# Editing a minibinder against D,D-heptose 1,7-bisphosphate phosphatase

The target is D,D-heptose 1,7-bisphosphate phosphatase from Thermoactinomycetaceae.

Target sequence: MNKAIFLDRDGVINECQSDRVTFVTSPKNLFLCQGIVEDIQELRQMGFKTFVVTNQGGIDWGVHSLQQVNAIHDHLQTRIEVDEIVMCPHHPRRTICDCRKPSPKMILDLAKKHRISLAKSWMVGDRDTDIQAGERAGCMTFLVKPNQGLEEFMKVLRERAPSSW

Starting binder sequence: NLERLIEKFLELFKRIVEGGEINEESIELLVDRFEKAADKLSPEERQKVFQKMEQEVKKSGSDSAKKFFKRLMEYFLGR

Computed backbone of the complex, before any changes:
Amino acid sequence: MNKAIFLDRDGVINECQSDRVTFVTSPKNLFLCQGIVEDIQELRQMGFKTFVVTNQGGIDWGVHSLQQVNAIHDHLQTRIEVDEIVMCPHHPRRTICDCRKPSPKMILDLAKKHRISLAKSWMVGDRDTDIQAGERAGCMTFLVKPNQGLEEFMKVLRERAPSSW
Amino acid sequence: NLERLIEKFLELFKRIVEGGEINEESIELLVDRFEKAADKLSPEERQKVFQKMEQEVKKSGSDSAKKFFKRLMEYFLGR
């Protein structure tokens, strides 16, 4: 059984509703949070698989096209080392679905596909719905401050790891 | 007519902010009005509406307008 880190995208990996960008519309305005590339690499060196699980209801509502979001995710995978990006394209005012966070479904589906031990895994997000999704899936959880990357989460993980010498 | 739509939507937005009625009902009103008026707009055109709104909110210097715009965008983005 593998262990994993499940990451929200907006406000965790890339800036969203920040001074630089209200929302990502193309690779040109995808601003990674400080330290995210290095921190994801460190997570993988600790033996975690890494996944992105994201609500993209702007697709259903029509503020994004599917093609725009696919281009953003293709670009993102050239910038960060993650095993898979999964998304819910549904907007709660338009579509009743089973995948939008706080549903654990995206996490559970990835865990089945990649043989993940959820009890050894974390869901990390900047919103309460991320934490609820992780808890319902049986993950450990960590709430980060929006747009500030993973620094506080990495500190907690390093404190749990044995000192290496 | 994209410019006229932007002006009408901004007028409603400004009235809500100035009237101090920032709540879930006023967000729902704006979302419903935008959906009806913008039904035939492309994603790019809808993005232009929000970009123009953001410009006007920043230009106003109003903390209430900035806070309301942030809440409004959370609904549109479907985060």
């Amino acid at each position: 059984m593998n262990k994993a880190i499940f990451l929200d995208r907006d406000g965790v990996i890339n800036e969203c509703q920040s001074d630089r960008v209200t929302f990502v519309t193309s690779p040109k305005n995808l601003f990674l949070c400080q330290g995210i590339v290095e921190d994801i690499q460190e997570l993988r060196q600790m033996g975690f698989k890494t996944f992105v699980v994201t609500n993209q209801g702007g697709i259903d509502w029509g503020v994004h096209s599917l093609q725009q979001v696919n281009a953003i995710h293709d670009h993102l995978q050239t910038r960060i080392e993650v095993d898979e990006i999964v998304m819910c394209p549904h907007h709660p005012r338009r579509t009743i679905c089973d995948c939008r966070k706080p549903s654990p479904k995206m996490i559970l589906d990835l865990a089945k596909k990649h043989r993940i031990s959820l009890a050894k895994s974390w869901m990390v997000g900047d919103r309460d719905t991320d934490i609820q999704a992780g808890e319902r899936a049986g993950c450990m959880t960590f709430l980060v401050k929006p747009n500030q990357g993973l620094e506080e989460f990495m500190k907690v993980l390093r404190e749990r790891a044995p000192s290496s010498w | 007519n994209l410019e006229r739509l932007i002006e009408k939507f901004l007028e409603l937005f400004k009235r809500i902010v100035e009237g101090g009625e920032i709540n879930e009902e006023s967000i729902e009103l704006l979302v419903d009005r935008f959906e009806k008026a913008a039904d035939k707009l492309s994603p790019e055109e809808r993005q232009k509406v929000f970009q123009k709104m953001e410009q006007e909110v920043k230009k106003s210097g109003s903390d209430s307008a900035k806070k309301f715009f942030k809440r409004l965008m959370e609904y549109f983005l479907g985060r």

All structures and outcomes here are computed, so each verdict reflects a predicted interface score and not a measured affinity.

## E74→L

The first candidate carries E74→L in helix 4 of the binder, and it scores about level with the starting design, which remains the reference. The glutamate only grazes target Q17 and R127. Leucine rests against R127, while the binder's terminal R79 loses its own packing against that arginine. One contact seems simply to replace another.

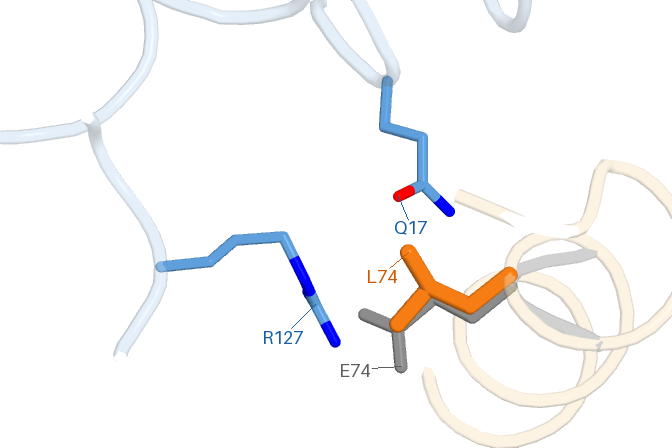
E74→L beside target Q17 and R127, with the old side chain in gray, the new one in orange and target residues in blue. Dashes in these pictures mark polar contacts in a single prediction; a bond that most other predictions lack is treated as absent in the text.

## F50→A

With F50→A in helix 3, the binder is predicted to bind more weakly, and the edit is dropped. The phenylalanine lies against a hydrophobic patch made of target F23, W61 and V63, whereas alanine reaches only F23. Binder R46, Q47 and E54 pick up contacts nearby, but these apparently cannot make up for the nonpolar surface that the ring covers.

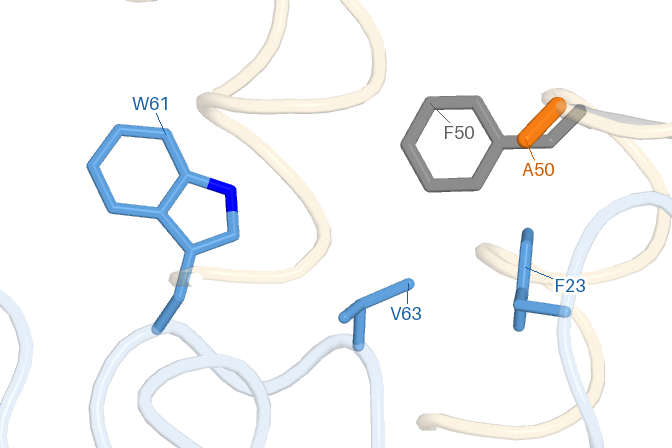
F50→A with target F23, W61 and V63.

## E44→D and K70→F

Combining E44→D in helix 3 with K70→F in helix 4 is predicted to be harmless but brings no gain, so neither edit is kept. E44 has only a glancing contact with target Q68, and the shorter aspartate has no lasting partner. F70 retains the backbone hydrogen bond to target Q17 and adds side-chain packing against Q17 and T22. Meanwhile, binder Q47 and F50 come away from target F23. Gains and losses may cancel, though the two edits cannot be judged separately.

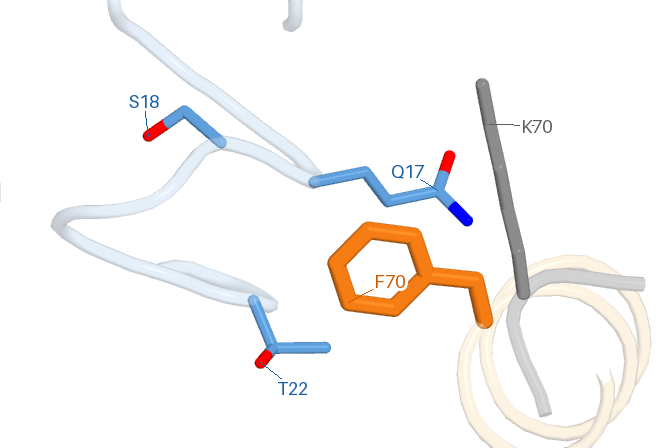
K70→F with target Q17, S18 and T22.

## P43→F

P43→F, in helix 3, leaves the modelled interface about as good as before and is not carried forward. Proline touches target H64 and S65, while the much larger phenylalanine touches only S65. Elsewhere, binder F69 gains contact with target T22 and binder Q47 loses contact with T25. The ring seems to find no pocket that would reward its size.

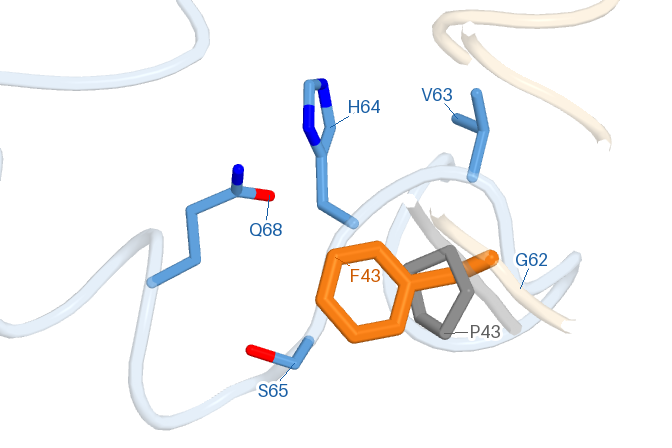
P43→F with target G62, V63, H64, S65 and Q68.

## G78→A

The modelled interface improves with G78→A, in the short tail after helix 4, and this candidate becomes the reference. Glycine uses its backbone to hydrogen-bond with target G57 and R100. Alanine keeps the R100 bond, gives up the one to G57, and sets its methyl group against target H91. Farther away, binder D39 replaces E35 as the salt-bridge partner of target R94.

The methyl plausibly fills a small space beside H91. Alanine also allows fewer backbone conformations than glycine, which may help hold the tail in place.

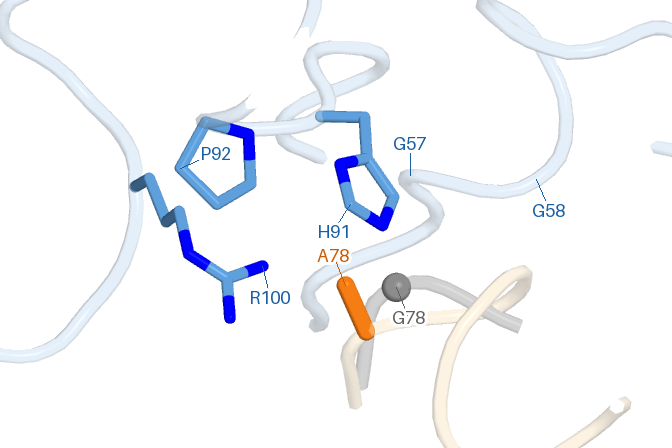
G78→A with target G57, G58, H91, P92 and R100.

## K70→R

K70→R makes little difference to the score, and the reference keeps its lysine. In that reference, K70 lies along target Q17 and T22 and hydrogen-bonds to the backbone of S18, while its own backbone bonds to Q17. Arginine adds a hydrogen bond to the Q17 backbone but leaves T22, and binder R46 and F50 lose touch with target W61. Either long, basic side chain appears to suit this target loop.

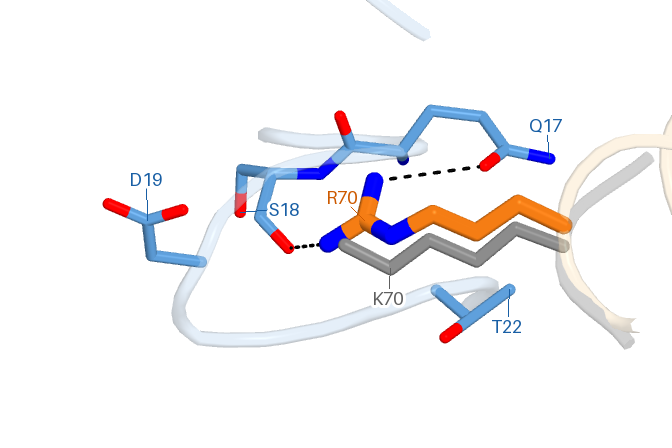
K70→R with target Q17, S18, D19 and T22.

## F50→M

The candidate with F50→M is inferior by the score, so phenylalanine stays. In the current reference the ring covers target W61, G62 and V63. Methionine loses these contacts and meets F23 instead, and the salt bridges to target R93 and R94 rearrange. Taken with the alanine result, this suggests that hydrophobicity alone is not enough: a broad, rigid ring probably spans the patch better than a thin, flexible chain.

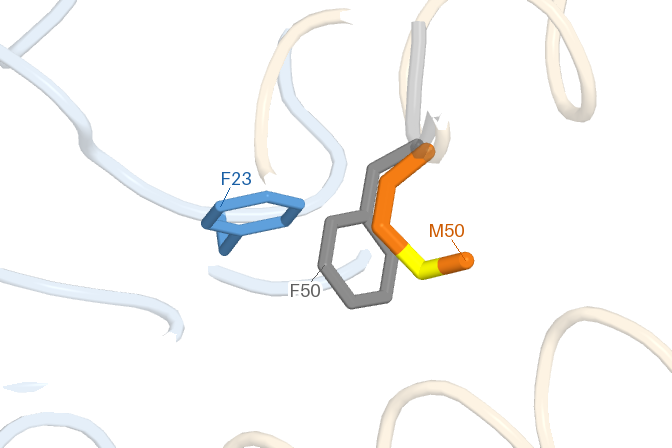
F50→M with target F23, the old binder being laid onto the new pose.

## A78→Q

A78→Q is predicted to be harmful and is discarded. Locally, glutamine does more than alanine: it keeps the H91 contact and the backbone bond to target R100, adds packing against P92 and R100, and hydrogen-bonds to R100 with its side chain. In helix 3, however, binder R46 loses target W61, and F50 loses both W61 and G62. Making room for the longer side chain may shift the binder enough to loosen these contacts, so a richer local network need not mean a better interface.

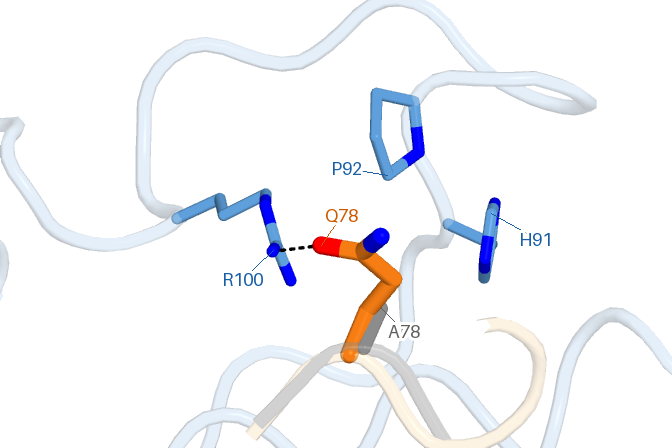
A78→Q with target H91, P92 and R100.

## L77→S

L77→S, at the end of helix 4, is predicted to be roughly neutral, and the reference is unchanged. Leucine lies against target F23 and V63, while its backbone hydrogen-bonds to the backbones of G57 and G58. Serine loses V63 but preserves the F23 contact and the backbone bonding, although binder F69 also slips off F23. That so small and polar a residue is tolerated suggests that this position works largely through its main chain.

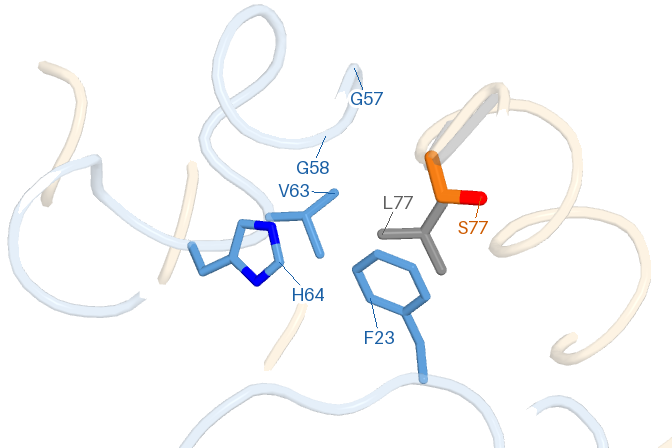
L77→S with target F23, G57, G58, V63 and H64.

## L2→A and F34→Y

With L2→A in helix 1 and F34→Y in helix 2, the binder is predicted to bind more tightly, and both edits enter the reference. Position 2 makes no persistent contact with the target as either residue. F34 sits against target W61, and tyrosine keeps that packing while its hydroxyl hydrogen-bonds to the W61 backbone. Binder R46 moves from W61 to G62, and F50 loses its W61 contact in this model.

The added hydrogen bond is an attractive explanation, since it secures a ring that is already in place. Neither edit is tested alone, however, so an indirect effect of A2 cannot be excluded.

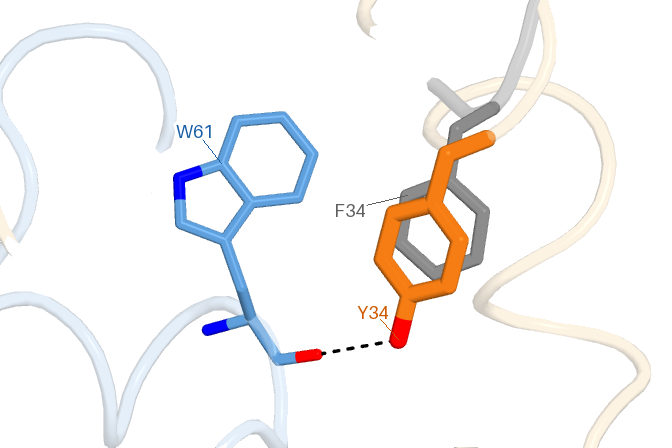
F34→Y with target W61.

## K66→R

The score hardly moves for K66→R in helix 4, and the edit is left behind. Neither lysine nor arginine engages the target consistently, and the other contacts hold. This is much as one would expect from a swap that preserves charge outside the contact surface.

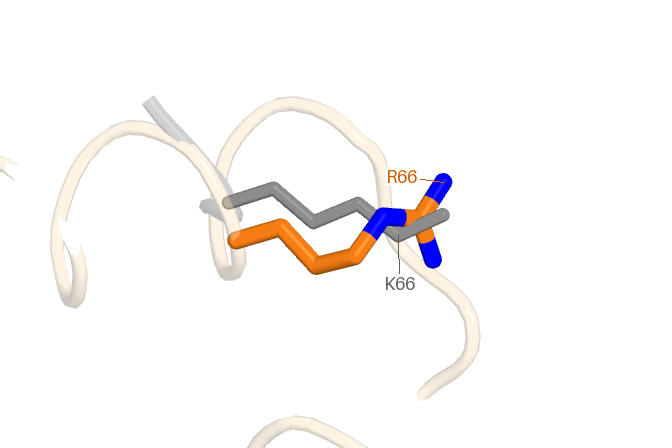
K66→R, with no target residue near enough to be drawn.

## E54→T

The modelled interface deteriorates with E54→T in helix 3, so glutamate is retained. Although E54 hydrogen-bonds to target T22 in the starting design, it has no stable partner in the current reference, and neither does threonine. The changes appear in helix 4, where F69 loses target T22, Y75 loses its packing against H91, and E74 gains a hydrogen bond to Q17. Direct contacts do not explain the result. One possibility is that β-branched threonine, a poorer helix former, disturbs how the helices sit together.

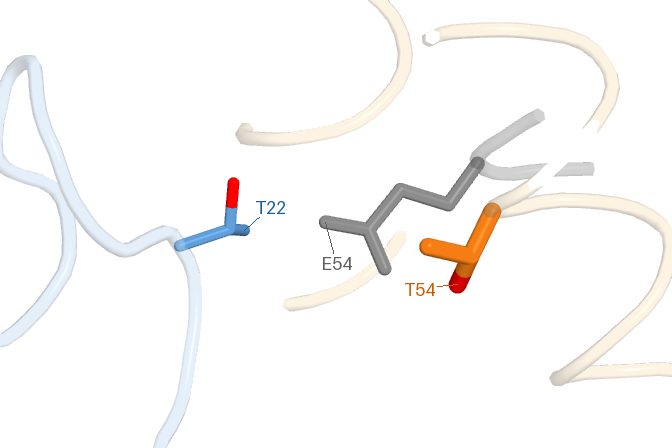
E54→T with target T22.

## K8→R

K8→R in helix 1 is predicted to neither help nor harm, and it is not adopted. Both side chains stay clear of the interface, the positive charge is conserved, and no contact changes elsewhere.

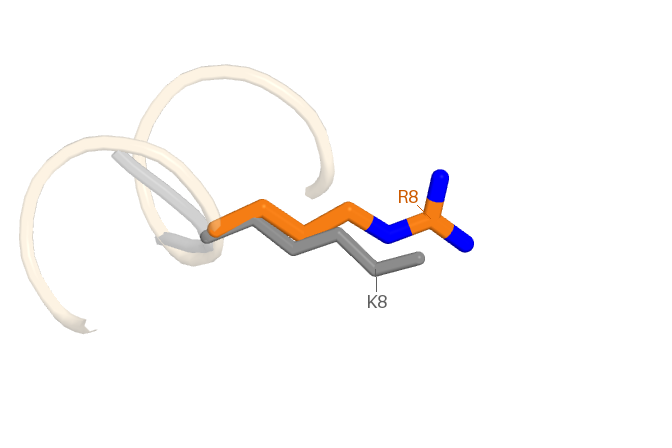
K8→R, with no target residue close enough to show.

## A38→L

A38→L in helix 2 gives a candidate that is superior by the score, and it takes over as the reference. Alanine makes no sustained contact with the target, but leucine reaches W61, joining binder Y34 one helical turn away. A close approach between binder R46 and target R94, both positively charged, also disappears. Leucine suits a helix and offers nonpolar surface to the tryptophan, so better burial of W61 is a likely reason, perhaps aided by reduced charge repulsion.

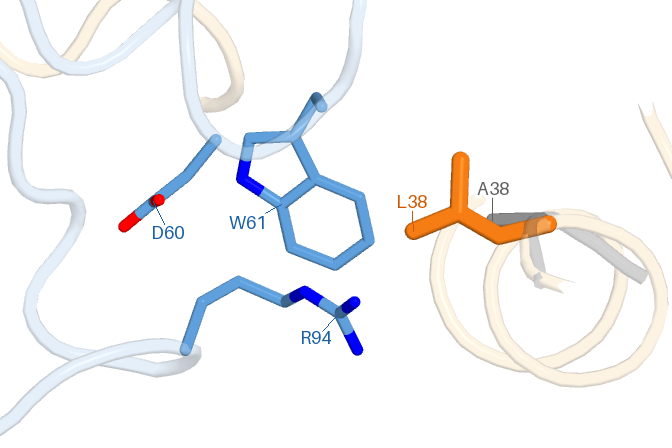
A38→L with target D60, W61 and R94.

## A78→V

With A78→V, predicted binding is much weaker, and alanine stays. Valine keeps the H91 contact and the backbone bond to target R100, and it also presses against R100. Binder L38 and F76 gain contacts with target R94 and V63, respectively. Farther back along helix 4, though, F69 leaves target T22, and K70 loses both its packing and its backbone bond with Q17.

As with glutamine, extra contact at position 78 comes with losses elsewhere. The site appears to have room for a methyl group and little more, and valine's branching next to the backbone may be especially hard to accommodate.

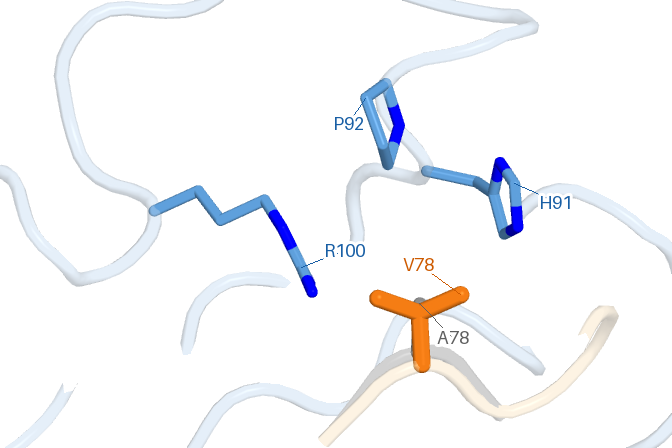
A78→V with target H91, P92 and R100.

## Y75→D

Y75→D in helix 4 is predicted to be very harmful and is rejected. Tyrosine rests against target H91 and hydrogen-bonds to it through the binder backbone. Aspartate keeps that bond and forms a salt bridge with target R93, but the H91 packing is gone. In helix 2, D32 loses its own salt bridge to R93, and V31 loses contact with W61 and R93. Binder R46 gains a bond to the W61 backbone but again comes close to the positive R94.

The new salt bridge therefore seems to displace an existing one, at the cost of an aromatic contact and neighboring packing.

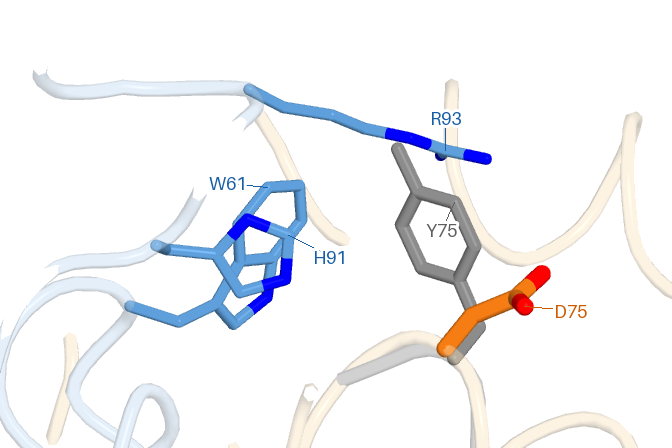
Y75→D with target W61, H91 and R93.

## F50→V and K70→L

The modelled interface deteriorates sharply when F50→V is paired with K70→L, and neither edit is kept. F50, which spans target W61, G62 and V63 in this reference, gives way to a valine that reaches only V63. L70 preserves the backbone bond and packing with target Q17 and adds T22. Elsewhere, binder E35 loses its salt bridge to R94, F69 leaves T22, and M73 leaves V63.

Position 50 is the likelier cause, because alanine and methionine there also lower the score, while other replacements of K70 appear tolerated. This pair alone cannot apportion the loss.

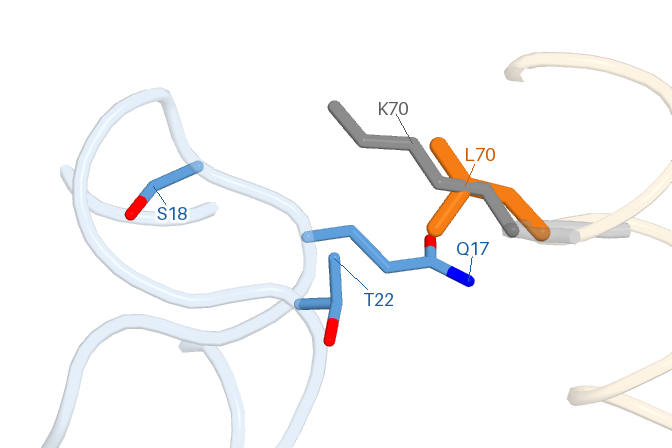
K70→L with target Q17, S18 and T22.

## The final design

The best design overall carries L2→A, F34→Y, A38→L and G78→A. It is far superior to the starting design by the score, and its interface is predicted with confidence.

Final binder sequence: NAERLIEKFLELFKRIVEGGEINEESIELLVDRYEKALDKLSPEERQKVFQKMEQEVKKSGSDSAKKFFKRLMEYFLAR

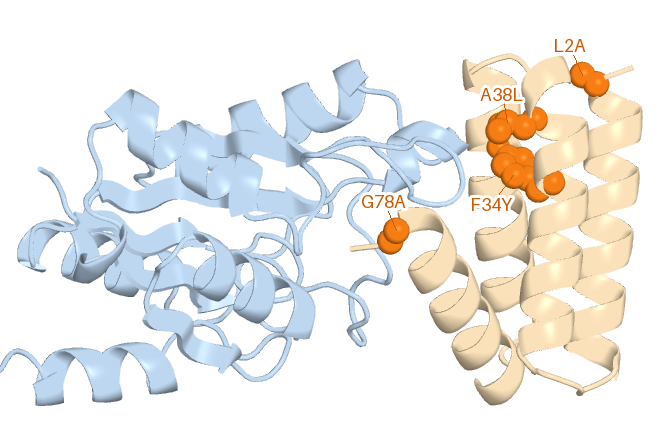
The whole final complex, with the target in pale blue, the binder in pale orange and side chains that differ from the start as orange spheres.

## What this target wants from a binder

The predictions favor generous nonpolar coverage of target W61 and the adjoining V63 and F23. Binder V31, Y34, L38, F50 and F76 gather around W61, while F69, M73 and L77 cover F23. Position 50 does best with phenylalanine, and position 38 with leucine over alanine. Tyrosine at 34 adds a hydrogen bond to the target backbone, though its apparent benefit is seen only together with L2→A.

At the C-terminal end, the models favor backbone hydrogen bonding from binder positions 75 to 79 to target N55, G57, G58, H91 and R100. Position 78 prefers alanine, and position 75 prefers tyrosine to aspartate against H91. Charge pairing completes the modelled interface, although most of these pairs are not tested directly: binder E28, D32 and E35 face target R93, E35 also meets R94, E74 meets R127, and R79 meets D126.

Binder positions 8, 43, 66, 70, 74 and 77 tolerate a substitution without predicted gain. The predictions argue against removing the ring at 50, putting bulkier side chains at 78, trading Y75 for an acid, or placing threonine at 54, even though that position makes no lasting contact in the final model.